# Mutating a minibinder against a fungal MPN domain protein

The target was an MPN domain-containing protein from Trichosporon asahii var. asahii, possibly a single domain of it.

Target sequence: MSVTLSASAYTLPLLHAARHPASTVLGLLLARGAEIVEALPILHRYASLSLTIDTALRFVRAHAKDNGLTIAGVYIANEDGSTKVPRVAERLLETIRKENPSTIGLVLDNSKLGTSEPIYVSAAQVTFPSQAECEKAIQAVKKGGAHKSLVDFDDYMDDSNSDWPENMQAKKALA

Starting 63-residue minibinder: SSSRRARSIIQILRETQEEVIESNDPDDIKFFLDLLSAFMNSKSPEVREKAKSYREFMIALVS

Here is the predicted structure of the unmutated complex.
């Protein structure tokens, strides 16, 4: 019933939002068992086409299969900083929940960025990383600039040589 | 391996092409042509050649 969010999976959606602060961003969360261990950035440009989402899912399914992972969540960071779940994210959740009913939605809550609380809200019960790990995520943006190297599926459609879905440069900064 | 990744990409492109042909939706066709253009610059020669071939086919089909 409860899922655990790893430090990496906590940090990467924040990097995605920080990379595109004037945009709504969306991505997928991948789990090994009950732990979400990876976040894959998907969109920073509004794309209402179902084929865009379906194609992203094909790539993510291949990645998940190759790494022994399952798709277990969708994350959103809204342009306006609100905690609403946009329609495109609702439809994506419905699609994934057909195969994994436990799939969670995770929304960045900008009002929590200056607090000691975890920065995400969810209707699901989520065990977040330690306070030290959550603070390290904030510092990766503020001091490290880790978000500057992050690429998403939108970037991959512009240049298939970009390091998506792996994002090794951004992940290296989190170590 | 890089060979396995290239085969996976090519499989995804083939499956997407089949769906786009079936839908015959102009928005889907435009999306797929853009996707193929991204892969025509792939570092993988196999992916480049397949993306080019699929793109030429789609253009011919809709003309």

The target's site combined a helical stretch, including L51, T55, R58 and F59, with a second segment running from helical Y156 and M157 into a loop at S160 and N161. All structures and binding outcomes were computed from modelled interfaces, not measured. Each design mutated the template, meaning the best binder so far, and was compared with it.

## 1. F31M

F31M loosened the binder's predicted hold on the target. In binder helix 2, F31 had rested against target L51, T52, T55 and M157. Methionine kept L51 and T52 and reached L49, while binder V20 met L51, but the contacts with T55 and M157 disappeared. The ring probably bridged the site's two segments better than a flexible chain could.

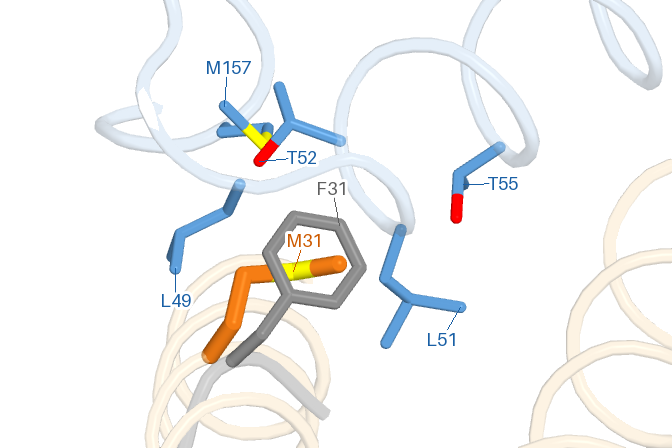
F31M, with the old side chain in gray, the new one in orange, and target L49, L51, T52, T55 and M157 in blue. In every panel, a dashed line is a polar contact in that particular model; the discussion ignores those that don't recur across predictions.

## 2. F31Q

The F31Q variant was predicted to be a worse binder than the template. It could not be placed reliably on the target, so its contacts were unknown. Like methionine, glutamine lacks the broad ring, and its polar amide presumably suited this largely nonpolar patch poorly.

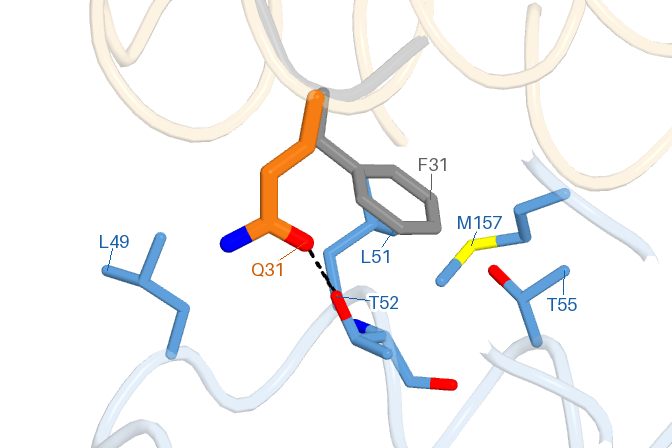
F31Q beside target L49, L51, T52, T55 and M157.

## 3. A38P

For A38P, the computed verdict was strongly unfavorable. A38, in binder helix 2, had touched target M157 and hydrogen-bonded through its backbone to S160. The variant had no dependable binding pose. Proline lacks a backbone NH and may have distorted the helix.

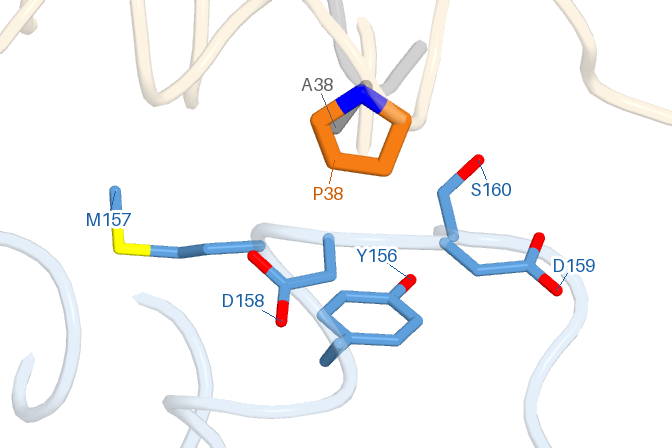
A38P laid onto the template's pose, near target Y156 through S160.

## 4. R5E

Carrying R5E, the modelled complex appeared less stable. R5, in binder helix 1, had formed a salt bridge with target E166 and a hydrogen bond to the W164 backbone. Glutamate made no lasting contact, plausibly because it was shorter and carried the same charge as E166.

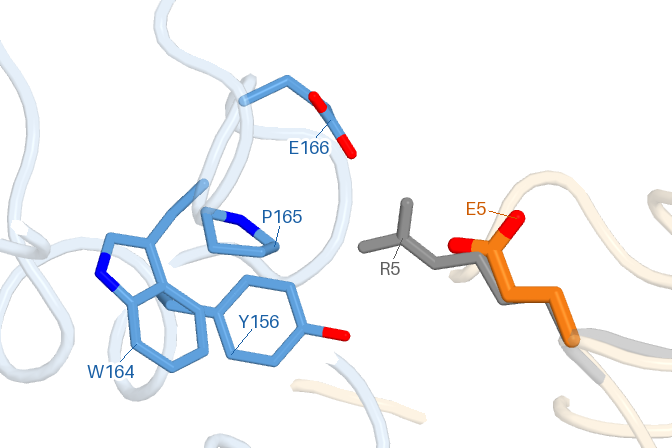
R5E near target Y156, W164, P165 and E166.

## 5. S42D

Under S42D, the predicted interface became stronger. The binder's loop serine had only grazed target S160 and N161, whereas aspartate hydrogen-bonded to S160. That bond apparently outweighed the loss of binder R5's salt bridge to E166, A38's backbone bond to S160 and K43's packing against N161. S42D entered the template.

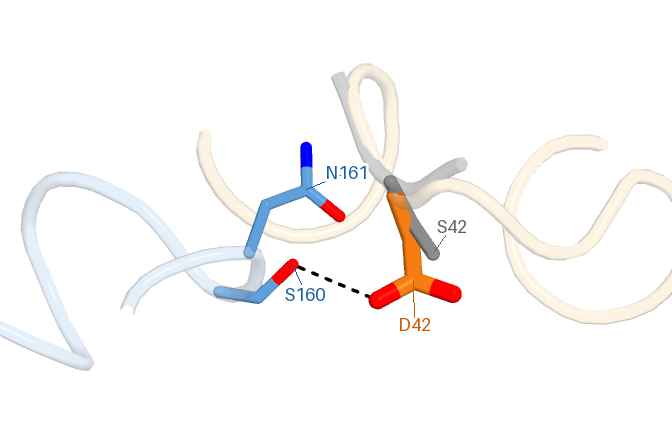
S42D beside target S160 and N161.

## 6. L35M

L35M tightened the predicted hold considerably. In binder helix 2, leucine had reached only target M157, while methionine also lay against T55 and F59. Binder A38 gained contact with D158, and F39 with M157. The longer, unbranched chain seemed to fill the space between the target's two segments. L35M was carried forward with S42D.

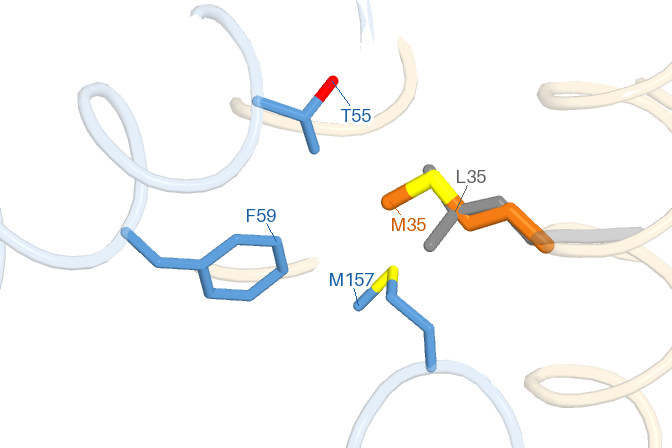
L35M among target T55, F59 and M157.

## 7. M35F

The M35F variant was a much worse binder in the prediction. Phenylalanine retained target T55, F59 and M157 and added F153, and binder A38 regained its backbone bond to S160. However, binder F31 lost T55 and F39 lost M157. The rigid ring probably crowded its neighbors, where methionine had offered reach without bulk.

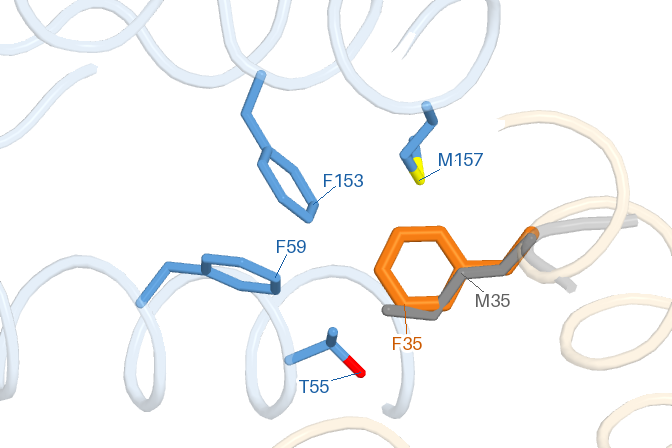
M35F among target T55, F59, F153 and M157.

## 8. R5N

The computed verdict on R5N was unfavorable. In this template, binder R5 hydrogen-bonded to the backbone of target S160, and asparagine kept no steady contact. Together with R5E, this suggested that arginine's long reach and hydrogen-bond donors mattered even without the salt bridge.

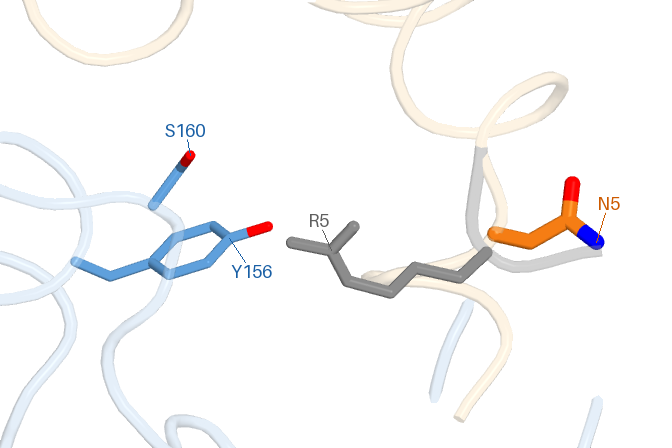
R5N near target Y156 and S160.

## 9. I12Y

With I12Y, the modelled complex appeared far less stable. I12, in binder helix 1, had nestled against target R58 and F59. The variant's placement was too uncertain to read contacts from, but tyrosine may have been too large for that space.

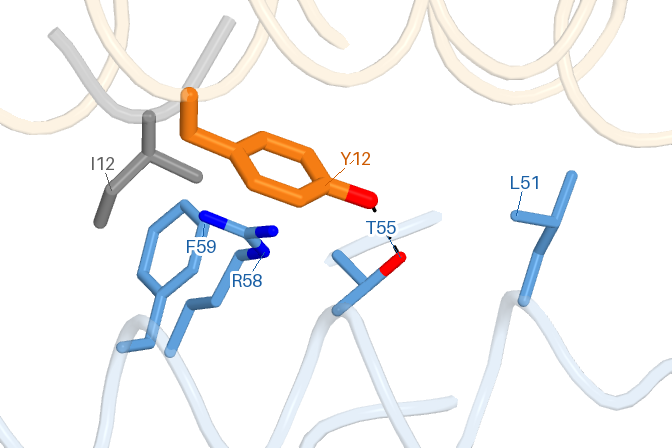
I12Y near target L51, T55, R58 and F59.

## 10. R4Y

R4Y weakened the predicted interface. R4, in binder helix 1, had only brushed target D66, and tyrosine found no stable partner. So faint a contact explained little, although losing a positive charge near an acidic residue may have contributed.

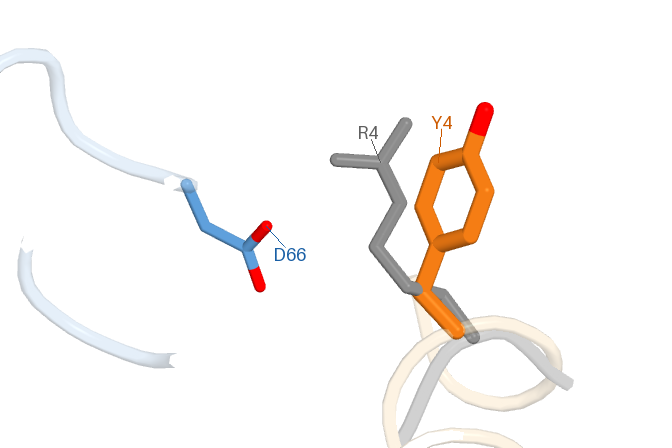
R4Y near target D66.

## 11. D42S

Reverting the binder's loop with D42S loosened the predicted hold. Serine gave up the hydrogen bond to target S160, while binder R5 lost the S160 backbone and A38 lost D158. The contacts sacrificed in design 5 returned but evidently did not compensate, supporting aspartate alongside M35 too.

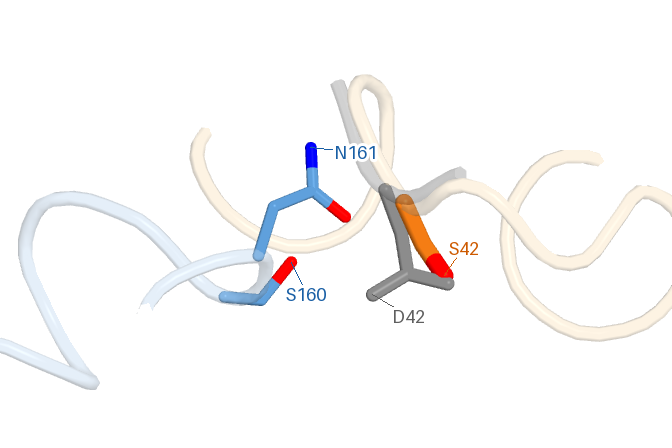
D42S beside target S160 and N161.

## 12. F32L

The F32L variant was predicted to bind about as well as the template. Neither side chain, in binder helix 2, engaged the target consistently. Binder M35 lost contact with target T55 and F59, so the contacts did not explain the unchanged outcome. The template kept F32.

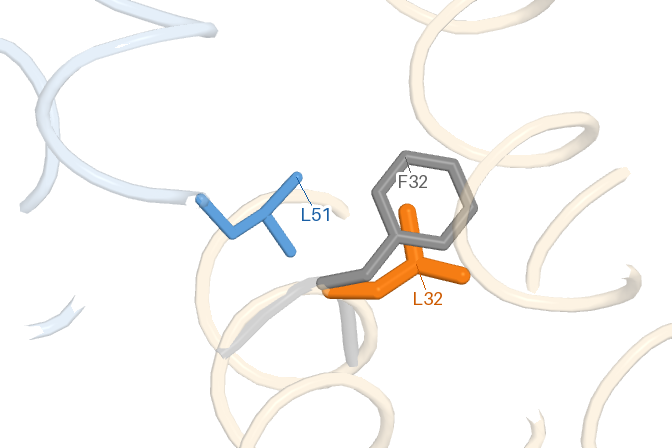
F32L with target L51.

## 13. N41K

For N41K, the computed verdict was neutral. This position in binder helix 2 hydrogen-bonded to target N161 through its backbone both before and after, which probably made the side chain unimportant. The template kept N41.

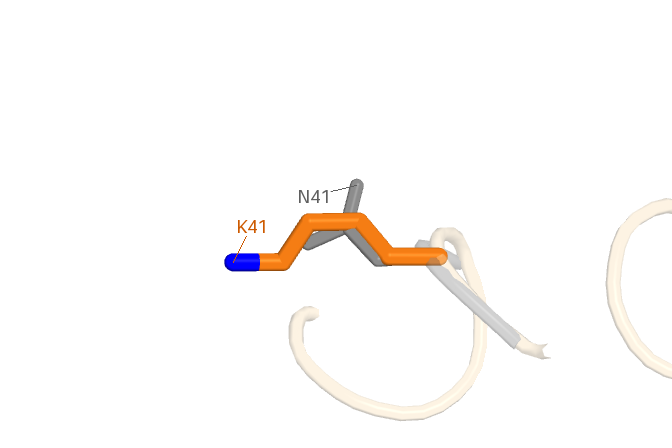
N41K, with no target residue close enough to be drawn.

## 14. F39Y

Carrying F39Y, the modelled complex appeared much less stable. F39, in binder helix 2, had sat against target F59, Y156, M157 and S160. Tyrosine gained a hydrogen bond to Y156 but lost F59, and binder A38 lost D158. Accommodating the hydroxyl likely shifted the ring, costing more in packing than the bond returned.

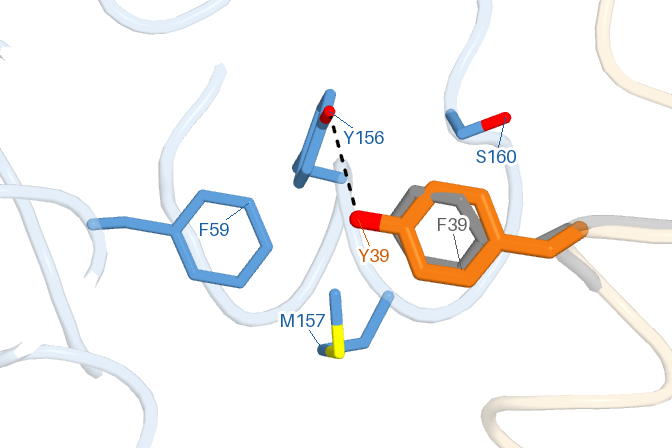
F39Y among target F59, Y156, M157 and S160.

## 15. E19Q

Under E19Q, the predicted interface grew stronger. E19, in binder helix 1, had touched target L51 and formed a salt bridge with R58, but lay close to the negatively charged D54. Glutamine kept L51, settled against D54 and hydrogen-bonded to both D54 and R58. Binder T16 also gained a hydrogen bond to R58. The neutral amide probably removed repulsion while satisfying both charged partners. E19Q joined the template.

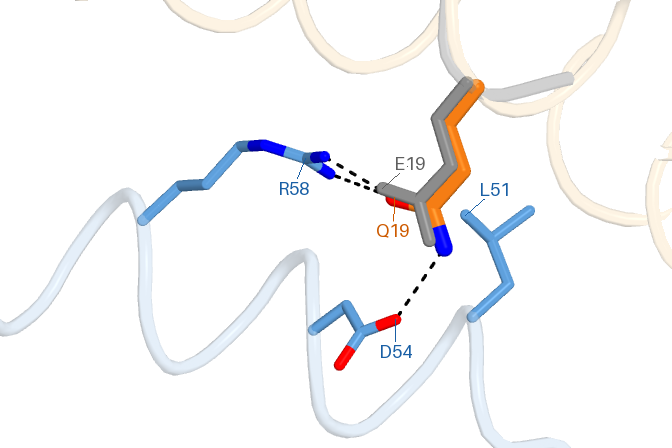
E19Q beside target L51, D54 and R58.

## 16. F39A

F39A greatly loosened the predicted hold. Alanine lost target F59, Y156 and M157 and merely skimmed S160. Binder Q19 also lost packing against D54, and A38 against D158. Read with F39Y, this suggested that the pocket needed filling with a ring that had no polar tip.

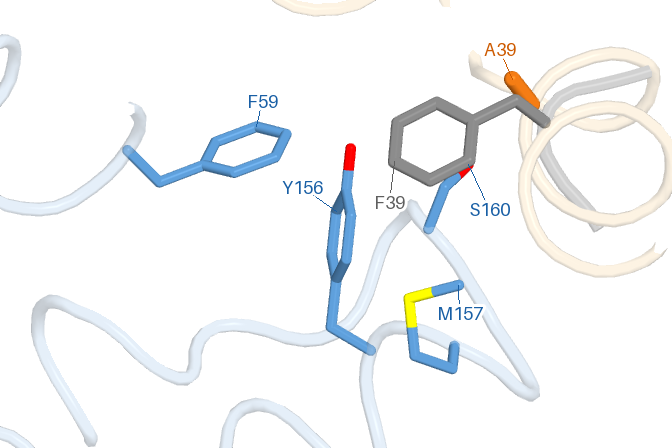
F39A near target F59, Y156, M157 and S160.

## 17. I12W

The I12W variant was predicted to be a far worse binder. Tryptophan kept target R58 and F59, added T55, F153, Y156 and M157, and hydrogen-bonded to the T55 backbone. Yet binder E15 lost its salt bridge to R58, Q19 its packing against D54, and F31 its contact with T55. As suspected for tyrosine, the bulky ring seemed to disturb the surrounding fit.

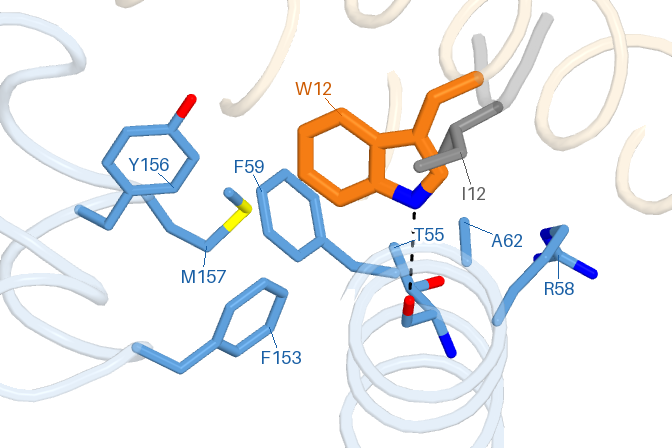
I12W among target T55, R58, F59, A62, F153, Y156 and M157.

## 18. N41K

Tried again with Q19 in place, N41K drew another neutral computed verdict. The binder's backbone bond to target N161 persisted with either side chain, and the mutation was not kept.

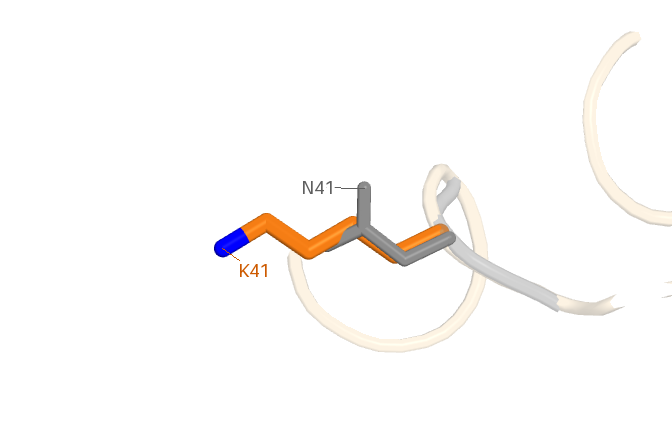
N41K, with no target residue near enough to appear.

## The best design and what the target wants

The best design was E19Q/L35M/S42D. It was predicted to bind far better than the start, with a confidently modelled interface.

Final sequence: SSSRRARSIIQILRETQEQVIESNDPDDIKFFLDMLSAFMNDKSPEVREKAKSYREFMIALVS

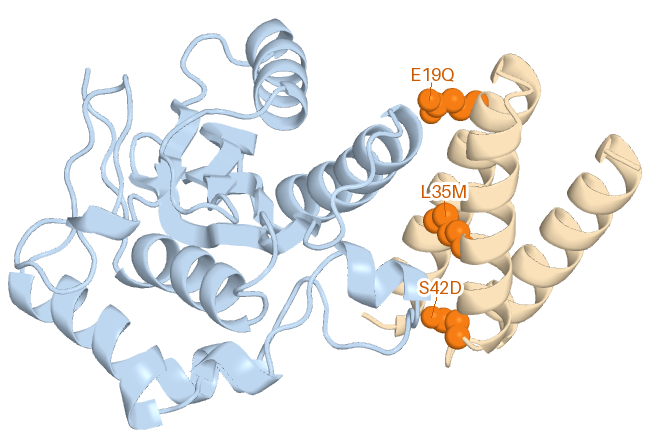
The whole final complex, with the target in pale blue, the binder in pale orange and the mutated side chains as orange spheres.

The predictions favored a closely fitted hydrophobic core across target L51, T55, F59, Y156 and M157. On the binder, that meant phenylalanine at 31 and 39, flexible methionine at 35 and compact isoleucine at 12.

Around the core, they favored polar groups matched to their surroundings. Neutral binder Q19 suited the oppositely charged target pair D54 and R58, with binder E15 and T16 also engaging R58. Binder D42 and R5 held target S160, and arginine was also preferred at binder position 4. Binder positions 41 and 43 bonded to target N161 through the backbone, and the substitutions tried at 32 and 41 made little difference.

The predictions argued against large rings at binder positions 12 and 35, methionine or glutamine at 31, tyrosine or alanine at 39, glutamate or asparagine at 5, proline at 38, and a negative charge beside target D54. Extra contacts from a bulky side chain did not improve predicted binding when its neighbors lost theirs.